# Pairing a minibinder with the edge of a thioesterase sheet

An exposed β-strand poses a two-part chemical problem: its backbone needs hydrogen-bond partners in the right register, while the surface around it mixes nonpolar patches with polar and charged groups. Here the strand belongs to a thioesterase domain-containing protein from saccharomyceta. All structures and binding effects below are computed, and none has been measured.

Target sequence: MAALKFVRSVWESFRATSGVEPRLIDGLKITAAEPGKVNFELPIEKQHTNRLGILHGATLATIVDTSGSLALASRGLYSTGVSTDLSVTYLNSGGKVGDLLKGEVVCDKFGKTLAYTAVRFMNKNNEIVARGSHTKFVAAAWKDERNITDQLKPEVSESQASEATRTSFPKVK

Starting 64-residue binder: HVIRIDDNTVFFIFDDDDDDSEVELLVRSVEEVEDEYGPGPWTLRLFRSPDGKIYIIIRYDNNQ

Structure prediction before any mutation:
């Protein structure tokens, strides 16, 4: 799909950029994407863990930061803005070397100035181990010539009718 | 700057300049807390302030 291909191209650009942080999660794999939602996995390796061999909170924080950008990429933004707010809640052990960490990030609101994302992490048993949120200032990112935002709009569906109902003042539906 | 607000809350203050990336600050902050208190549960908030600072607050849940 167009969303998955574009998100993967943005992810590759992150990995190609100099810096230690993208290399920490080099093994992250994008498994699915649609406009506004990205699924990913990380096979846990030693560099991701603390001295007890348990997934390090720093690895989670890195993914929360990066996955917010991937959620925006799923809407067609190539340059993914500047963070204004970020939160991480580490609830349970994310696993040990050899385990699979799973994640899903969504773009809750995609504005002209601010975009809001949320991420949740699950272990192999689909139990929630962590979650996060990431608010980004995106005004400048809209100007990037590499954007395909007009191609990656959510489709009109039953969810779109449901969204109109969320305004508390149904108009045409 | 590191400020201990109470037994389980650590406050980090960084300059919002080009010396370190946001992820580097996150990693350093979490590593310092986890080296002292162990792995979670914990919460982290980062916010970027108009005063030119980045604030990171980590509250560690099991140190009572």
């Amino acid at each position: 799909m167009a969303a998955l291909k574009f998100v993967r191209s943005v992810w590759e650009s992150f990995r190609a950029t100099s810096g230690v942080e993208p290399r920490l999660i080099d093994g992250l794999k994008i498994t699915a994407a649609e406009p506004g939602k990205v699924n990913f996995e990380l096979p846990i390796e030693k560099q991701h863990t603390n001295r007890l061999g348990i997934l390090h909170g720093a690895t989670l924080a890195t993914i929360v930061d990066t996955s917010g950008s991937l959620a925006l990429a799923s809407r067609g933004l190539y340059s993914t803005g500047v963070s204004t707010d970020l939160s991480v809640t580490y609830l349970n052990s994310g696993g040990k070397v050899g385990d699979l960490l799973k994640g899903e990030v969504v773009c809750d609101k995609f504005g002209k100035t601010l975009a809001y994302t949320a991420v949740r992490f699950m272990n192999k048993n689909n139990e929630i181990v962590a979650r996060g949120s990431h608010t980004k200032f995106v005004a400048a990112a809209w100007k990037d010539e590499r954007n395909i935002t007009d191609q990656l709009k959510p489709e009109v569906s039953e969810s779109q009718a449901s969204e109109a109902t969320r305004t508390s003042f149904p108009k045409v539906k | 700057h590191v400020i201990r607000i109470d037994d389980n809350t650590v406050f980090f203050i960084f300059d919002d300049d080009d010396d370190d990336s946001e992820v580097e600050l996150l990693v350093r902050s979490v590593e310092e807390v986890e080296d002292e208190y162990g792995p979670g549960p914990w919460t982290l908030r980062l916010f970027r302030s108009p005063d030119g600072k980045i604030y990171i607050i980590i509250r560690y849940d099991n140190n009572q």

The binder pairs its third strand with the target strand running from V82 to Y90, and lays its first helix against the target's helical surface. Each mutant is built on the reference, meaning the best design so far. Mutations are always in the binder, and target residues are identified as such.

## The paired strand and the helix beside it

The first mutant combines L44I and L46M in the strand, and the modelled interface deteriorates. Both positions keep their backbone hydrogen bonds and packing, with target V88 and L86 respectively. Nearby, binder L26 loses target D65 and binder W42 loses target V88, although contacts form elsewhere. Side-chain shape may matter, but the contacts offer no clear explanation.

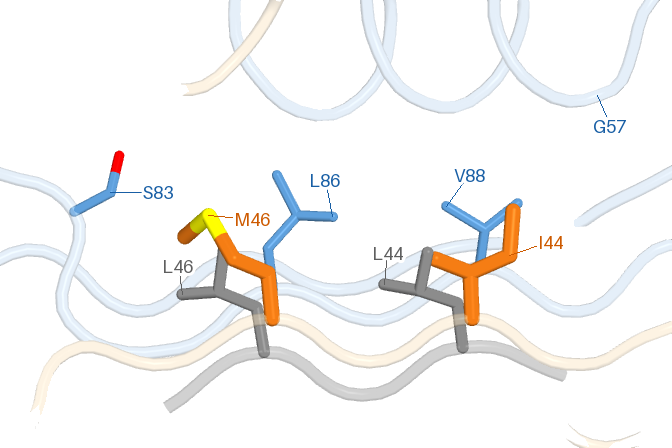
L44I and L46M near target L86 and V88, with old side chains gray, new ones orange and target residues blue. Each close-up shows one of several predicted models, with close polar atoms joined by dashes; some don't hold up in repeat predictions, and the text doesn't count them.

V30I and E34D in the helix, with T43E in the strand, outperform the start in silico. I30 brings an extra carbon to the same target residues, G57 and A58, whose small size plausibly leaves room for it. The shorter D34 trades a hydrogen bond to target H56 for one to target N50, still touching H56 and bonding to the G57 backbone. E43 merely grazes target T89, against which threonine packed. No single mutation can be credited, and all three enter the reference.

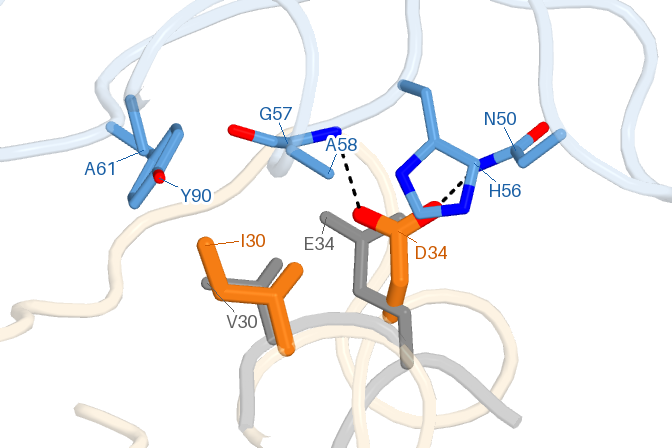
V30I and E34D beside target N50, H56, G57 and A58.

With S21T and E31N, the modelled interface improves. In the loop before the helix, T21 gives up serine's hydrogen bond to target E21. On the helix, N31 hydrogen-bonds to target H56, which glutamate hardly reached. That new bond may outweigh the lost one, and both mutations are carried forward.

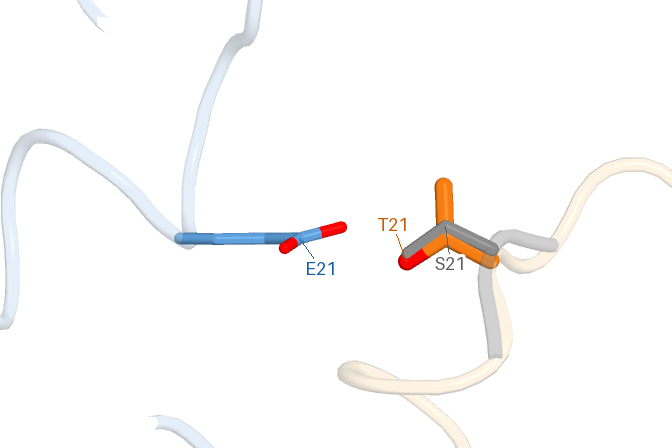
S21T next to target E21.

## The strand and its approach loop

P39L with L46K underperforms badly in silico, with no reliable docked arrangement. In the reference, loop residue P39 rests against target I54, N92 and S93 and makes a backbone hydrogen bond with N92. Leucine removes proline's rigidity, while lysine puts a charge beside the nonpolar target L86. Either could be responsible.

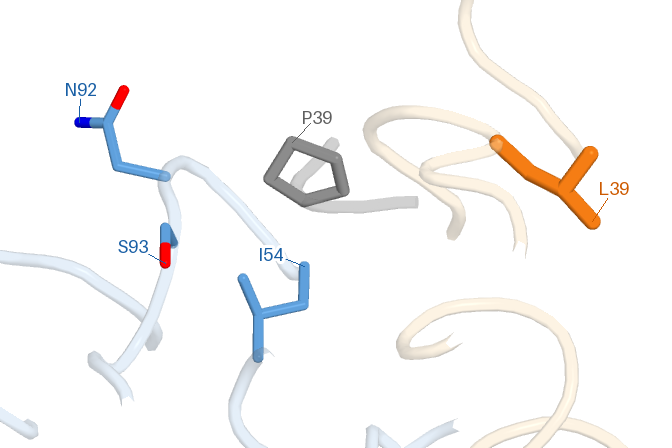
P39L laid onto the reference pose, near target I54, N92 and S93.

The modelled interface also deteriorates sharply with D35T and L46E, and the binder's placement becomes uncertain. D35 previously leaned on target R51, a natural partner for an acid. Glutamate at 46 would sit near both target L86 and the acidic D85, which looks like a poor match.

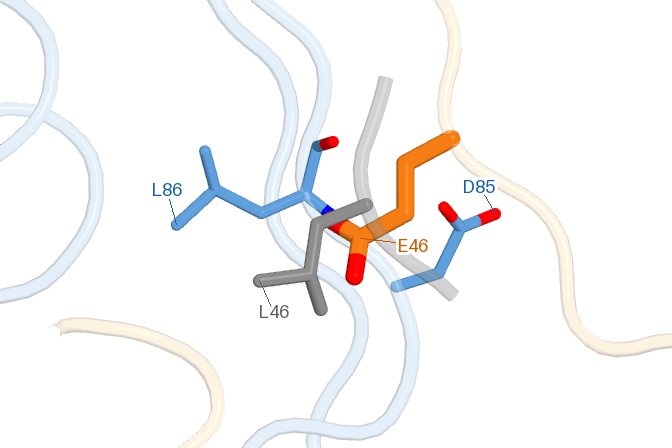
L46E beside target D85 and L86.

Next come D35E, E43K and R48M, which underperform by a wide margin in silico and yield no trustworthy complex. Position 43 had little contact to lose, and 35 stays acidic. R48, however, packed against target V82 and T84 and hydrogen-bonded to the S83 backbone. Methionine lacks arginine's donor groups, making it a plausible culprit.

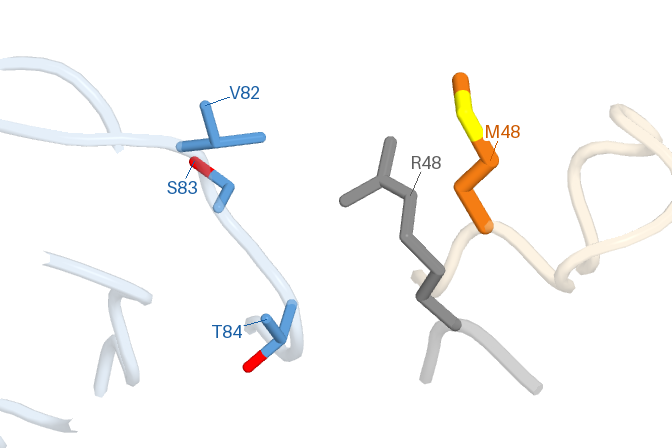
R48M near target V82, S83 and T84.

For L26Y, L46H and R48K, the modelled interface deteriorates severely, leaving no dependable binding geometry. Binder L26 and L46 both met target L86, and their replacements bring polar rings there. Lysine preserves the charge at 48 but lacks arginine's broad hydrogen-bonding head.

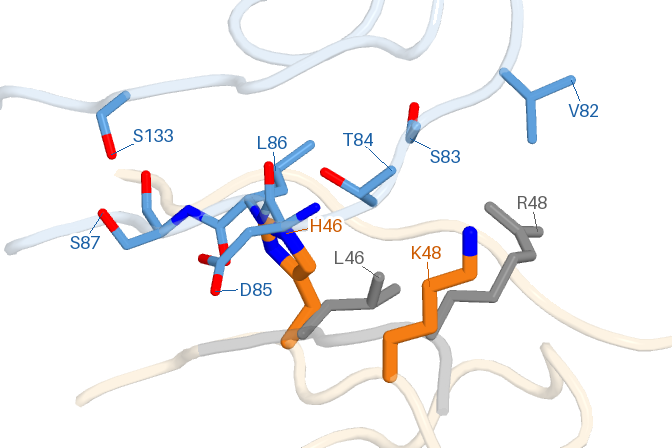
R48K and L46H laid onto the reference pose, along target V82 to S87.

V27A with L44G falls far below the reference in silico, again without a convincing placement. Alanine trims the side chain that covered target A58. Glycine could still bond to the target V88 backbone, but its flexibility tends to destabilize strands.

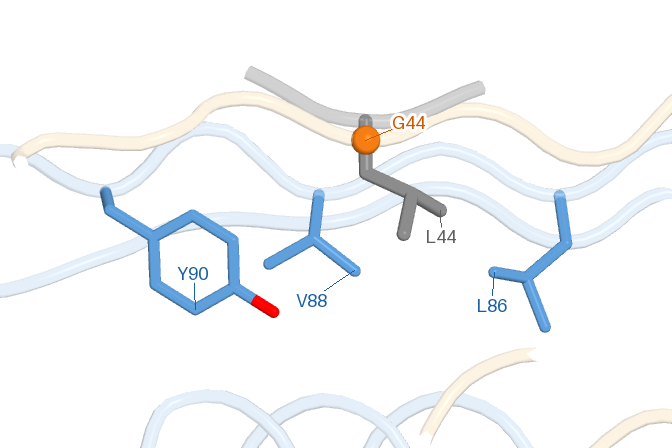
L44G laid onto the reference pose, near target L86, V88 and Y90.

## The helix face and its neighbors

I30W, P39T and R45S make the modelled interface deteriorate steeply, and the binder finds no settled position. Tryptophan may be too large for the space over target G57 and A58. Threonine replaces the proline nestled against the target's loops, and serine cannot maintain R45's salt bridge to target D85.

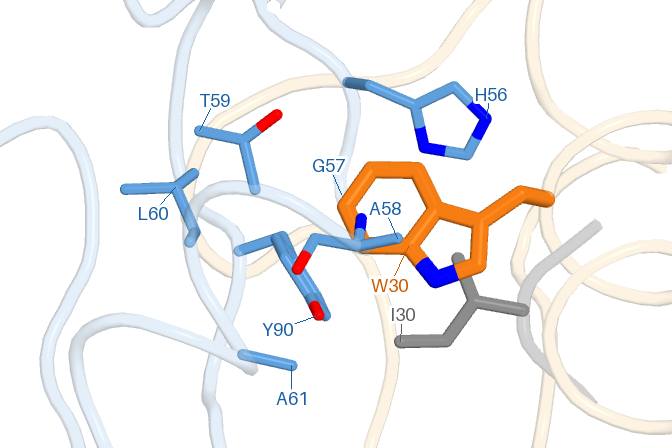
I30W laid onto the reference pose, near target H56, G57, A58 and A61.

V23K with D34Y underperforms heavily in silico. K23 keeps valine's packing partners and adds salt bridges to target E21 and D65. Y34, however, makes no lasting contact, abandoning aspartate's hydrogen bonds to target N50 and G57, and binder P39 loses its backbone bond to target N92. Those losses may be decisive, though lysine could also carry a desolvation cost.

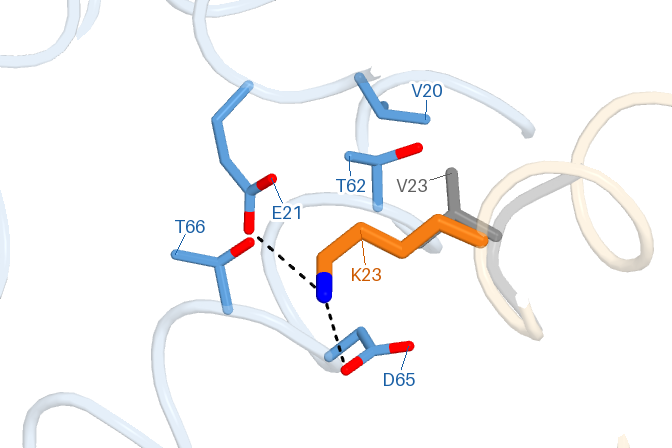
V23K among target V20, E21, T62, D65 and T66.

The modelled interface deteriorates with V23A, D34E and W42V. A23 retains target E21 but no longer reaches T62 or D65. E34 swaps aspartate's contacts for a salt bridge to target R51. V42 keeps its backbone bond to target Y90 but loses tryptophan's packing on G57 and Y90. The new salt bridge apparently cannot repay these losses.

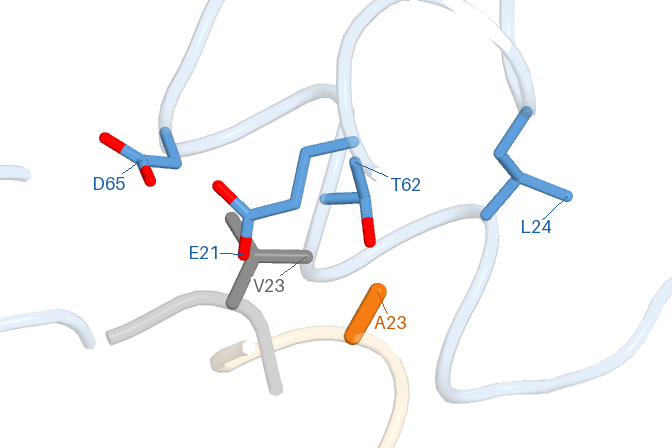
V23A near target E21, T62 and D65.

## The middle of the strand and the surrounding packing

The strand mutant L44M, L46F and F47R outperforms the reference in silico. M44 adds packing against target V88, and F46 against target D85 and L86, with the backbone bonds intact. R47 forms a salt bridge to target D85, which phenylalanine only brushed. Fuller nonpolar coverage and a matching charge probably both help, and all three join the reference.

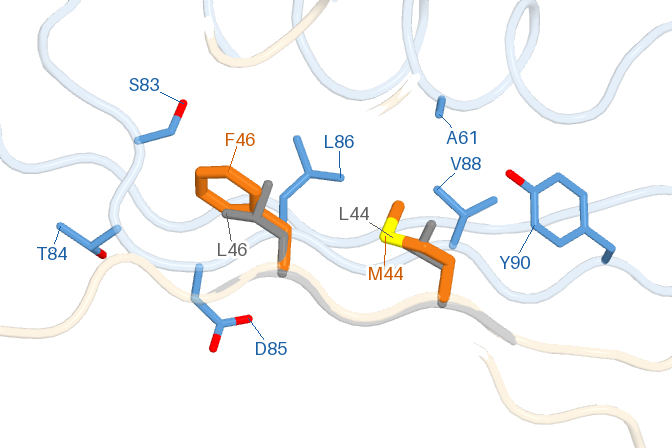
L44M and L46F facing target D85, L86 and V88.

With L26M, V33A and M44L, the modelled interface deteriorates markedly. M26 touches target A61 and L86 just as leucine did, and position 33 has no lasting target contact before or after. L44 loses its packing on target V88. Binder I30 also loses target G57, and binder D34 its bond to target N50, suggesting a subtle shift of the helix.

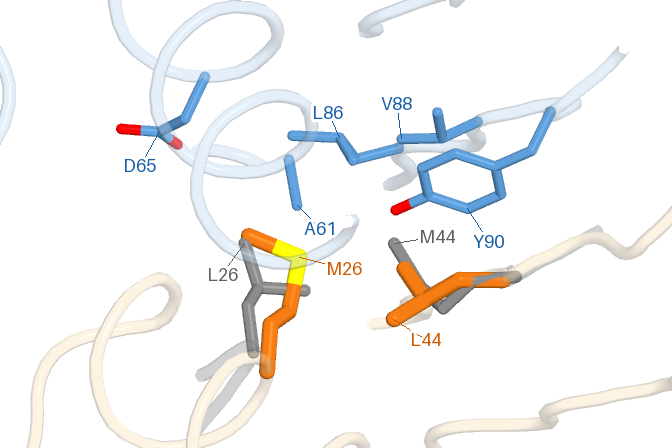
M44L and L26M near target A61, L86 and V88.

D19K, W42Q and M44L greatly underperform in silico. Loop position 19 stays clear of the target, and this time L44 does pack on target V88. Q42 preserves the backbone pairing but loses tryptophan's coverage of target G57 and Y90, while binder D34 loses target N50 and H56. The missing ring is a likely contributor.

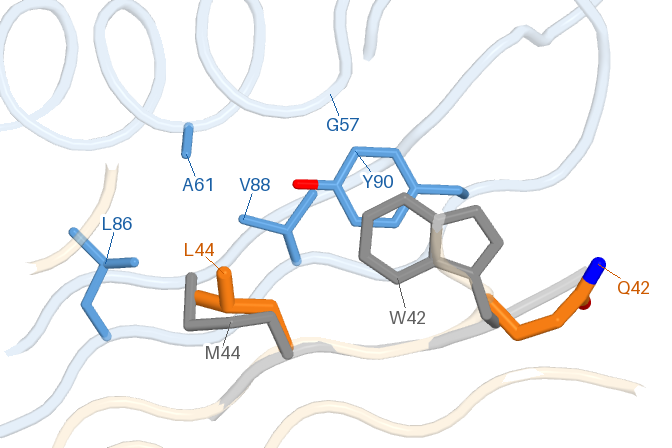
M44L and W42Q near target G57, V88 and Y90.

A large deterioration of the modelled interface follows V23A, L26M and W42Q. M26 adds contact with target D65, but A23 loses target V20, T62 and D65, and Q42 again sheds the ring's packing. Binder D34 forfeits its hydrogen bonds too. Since M44 is retained, that methionine evidently cannot offset these changes.

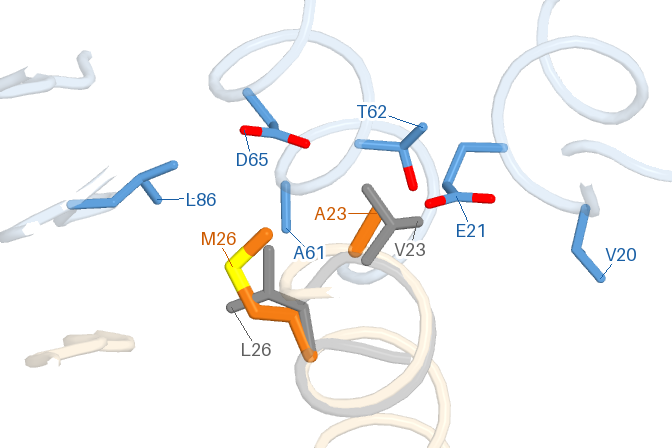
V23A and L26M near target V20, T62, D65 and L86.

V23A, W42Q and M44L together underperform substantially in silico. L44 still packs on target V88, but A23 and Q42 lose the same contacts as before, and binder D34 again lets go of target N50 and G57. This recurring pattern hints that the helix's hydrogen bonds depend on the surrounding packing.

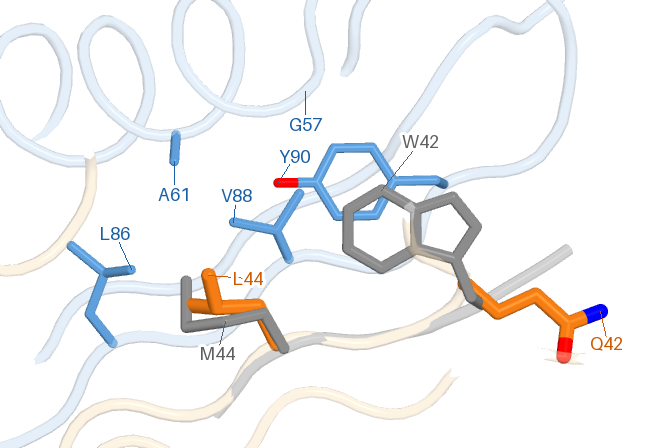
M44L and W42Q beside target G57, L86, V88 and Y90.

## The whole interface

The best design carries S21T, V30I, E31N, E34D, T43E, L44M, L46F and F47R. It far outperforms the start in silico, with a confidently predicted interface.

Final sequence: HVIRIDDNTVFFIFDDDDDDTEVELLVRSINEVDDEYGPGPWEMRFRRSPDGKIYIIIRYDNNQ

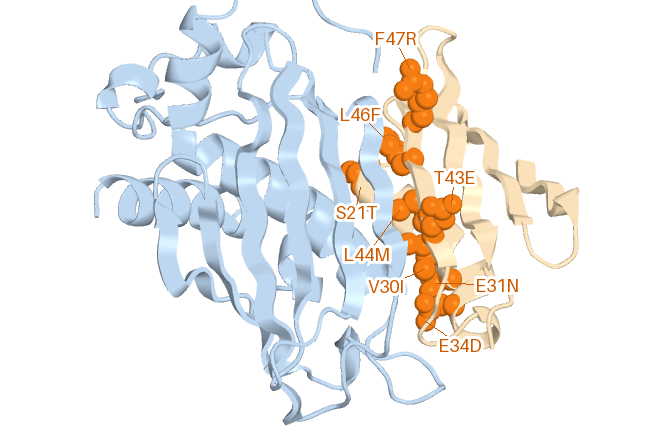
The final complex, with the target pale blue, the binder pale orange and side chains that differ from the start as orange spheres.

Because every mutant changes several residues, individual preferences remain inferences. The predictions favor a binder strand paired through positions 42, 44, 46 and 48. It carries large nonpolar side chains, with W42 over target G57 and Y90, M44 on target V88 and F46 on target L86. R47 complements target D85, and R48 bonds to the target S83 backbone.

On the binder helix, they favor medium aliphatic residues at 23, 26, 27 and 30, followed by short polar ones: N31 for target H56, D34 for target N50 and G57, and D35 for target R51. P39 fits against the target's loops.

The modelled results argue against charged or polar residues at 46, glycine at 44, tryptophan at 30, shrinking 23 or 42, and replacing D34 or R48. In these predictions, extra salt bridges do not rescue a design that gives up its packing or hydrogen bonds.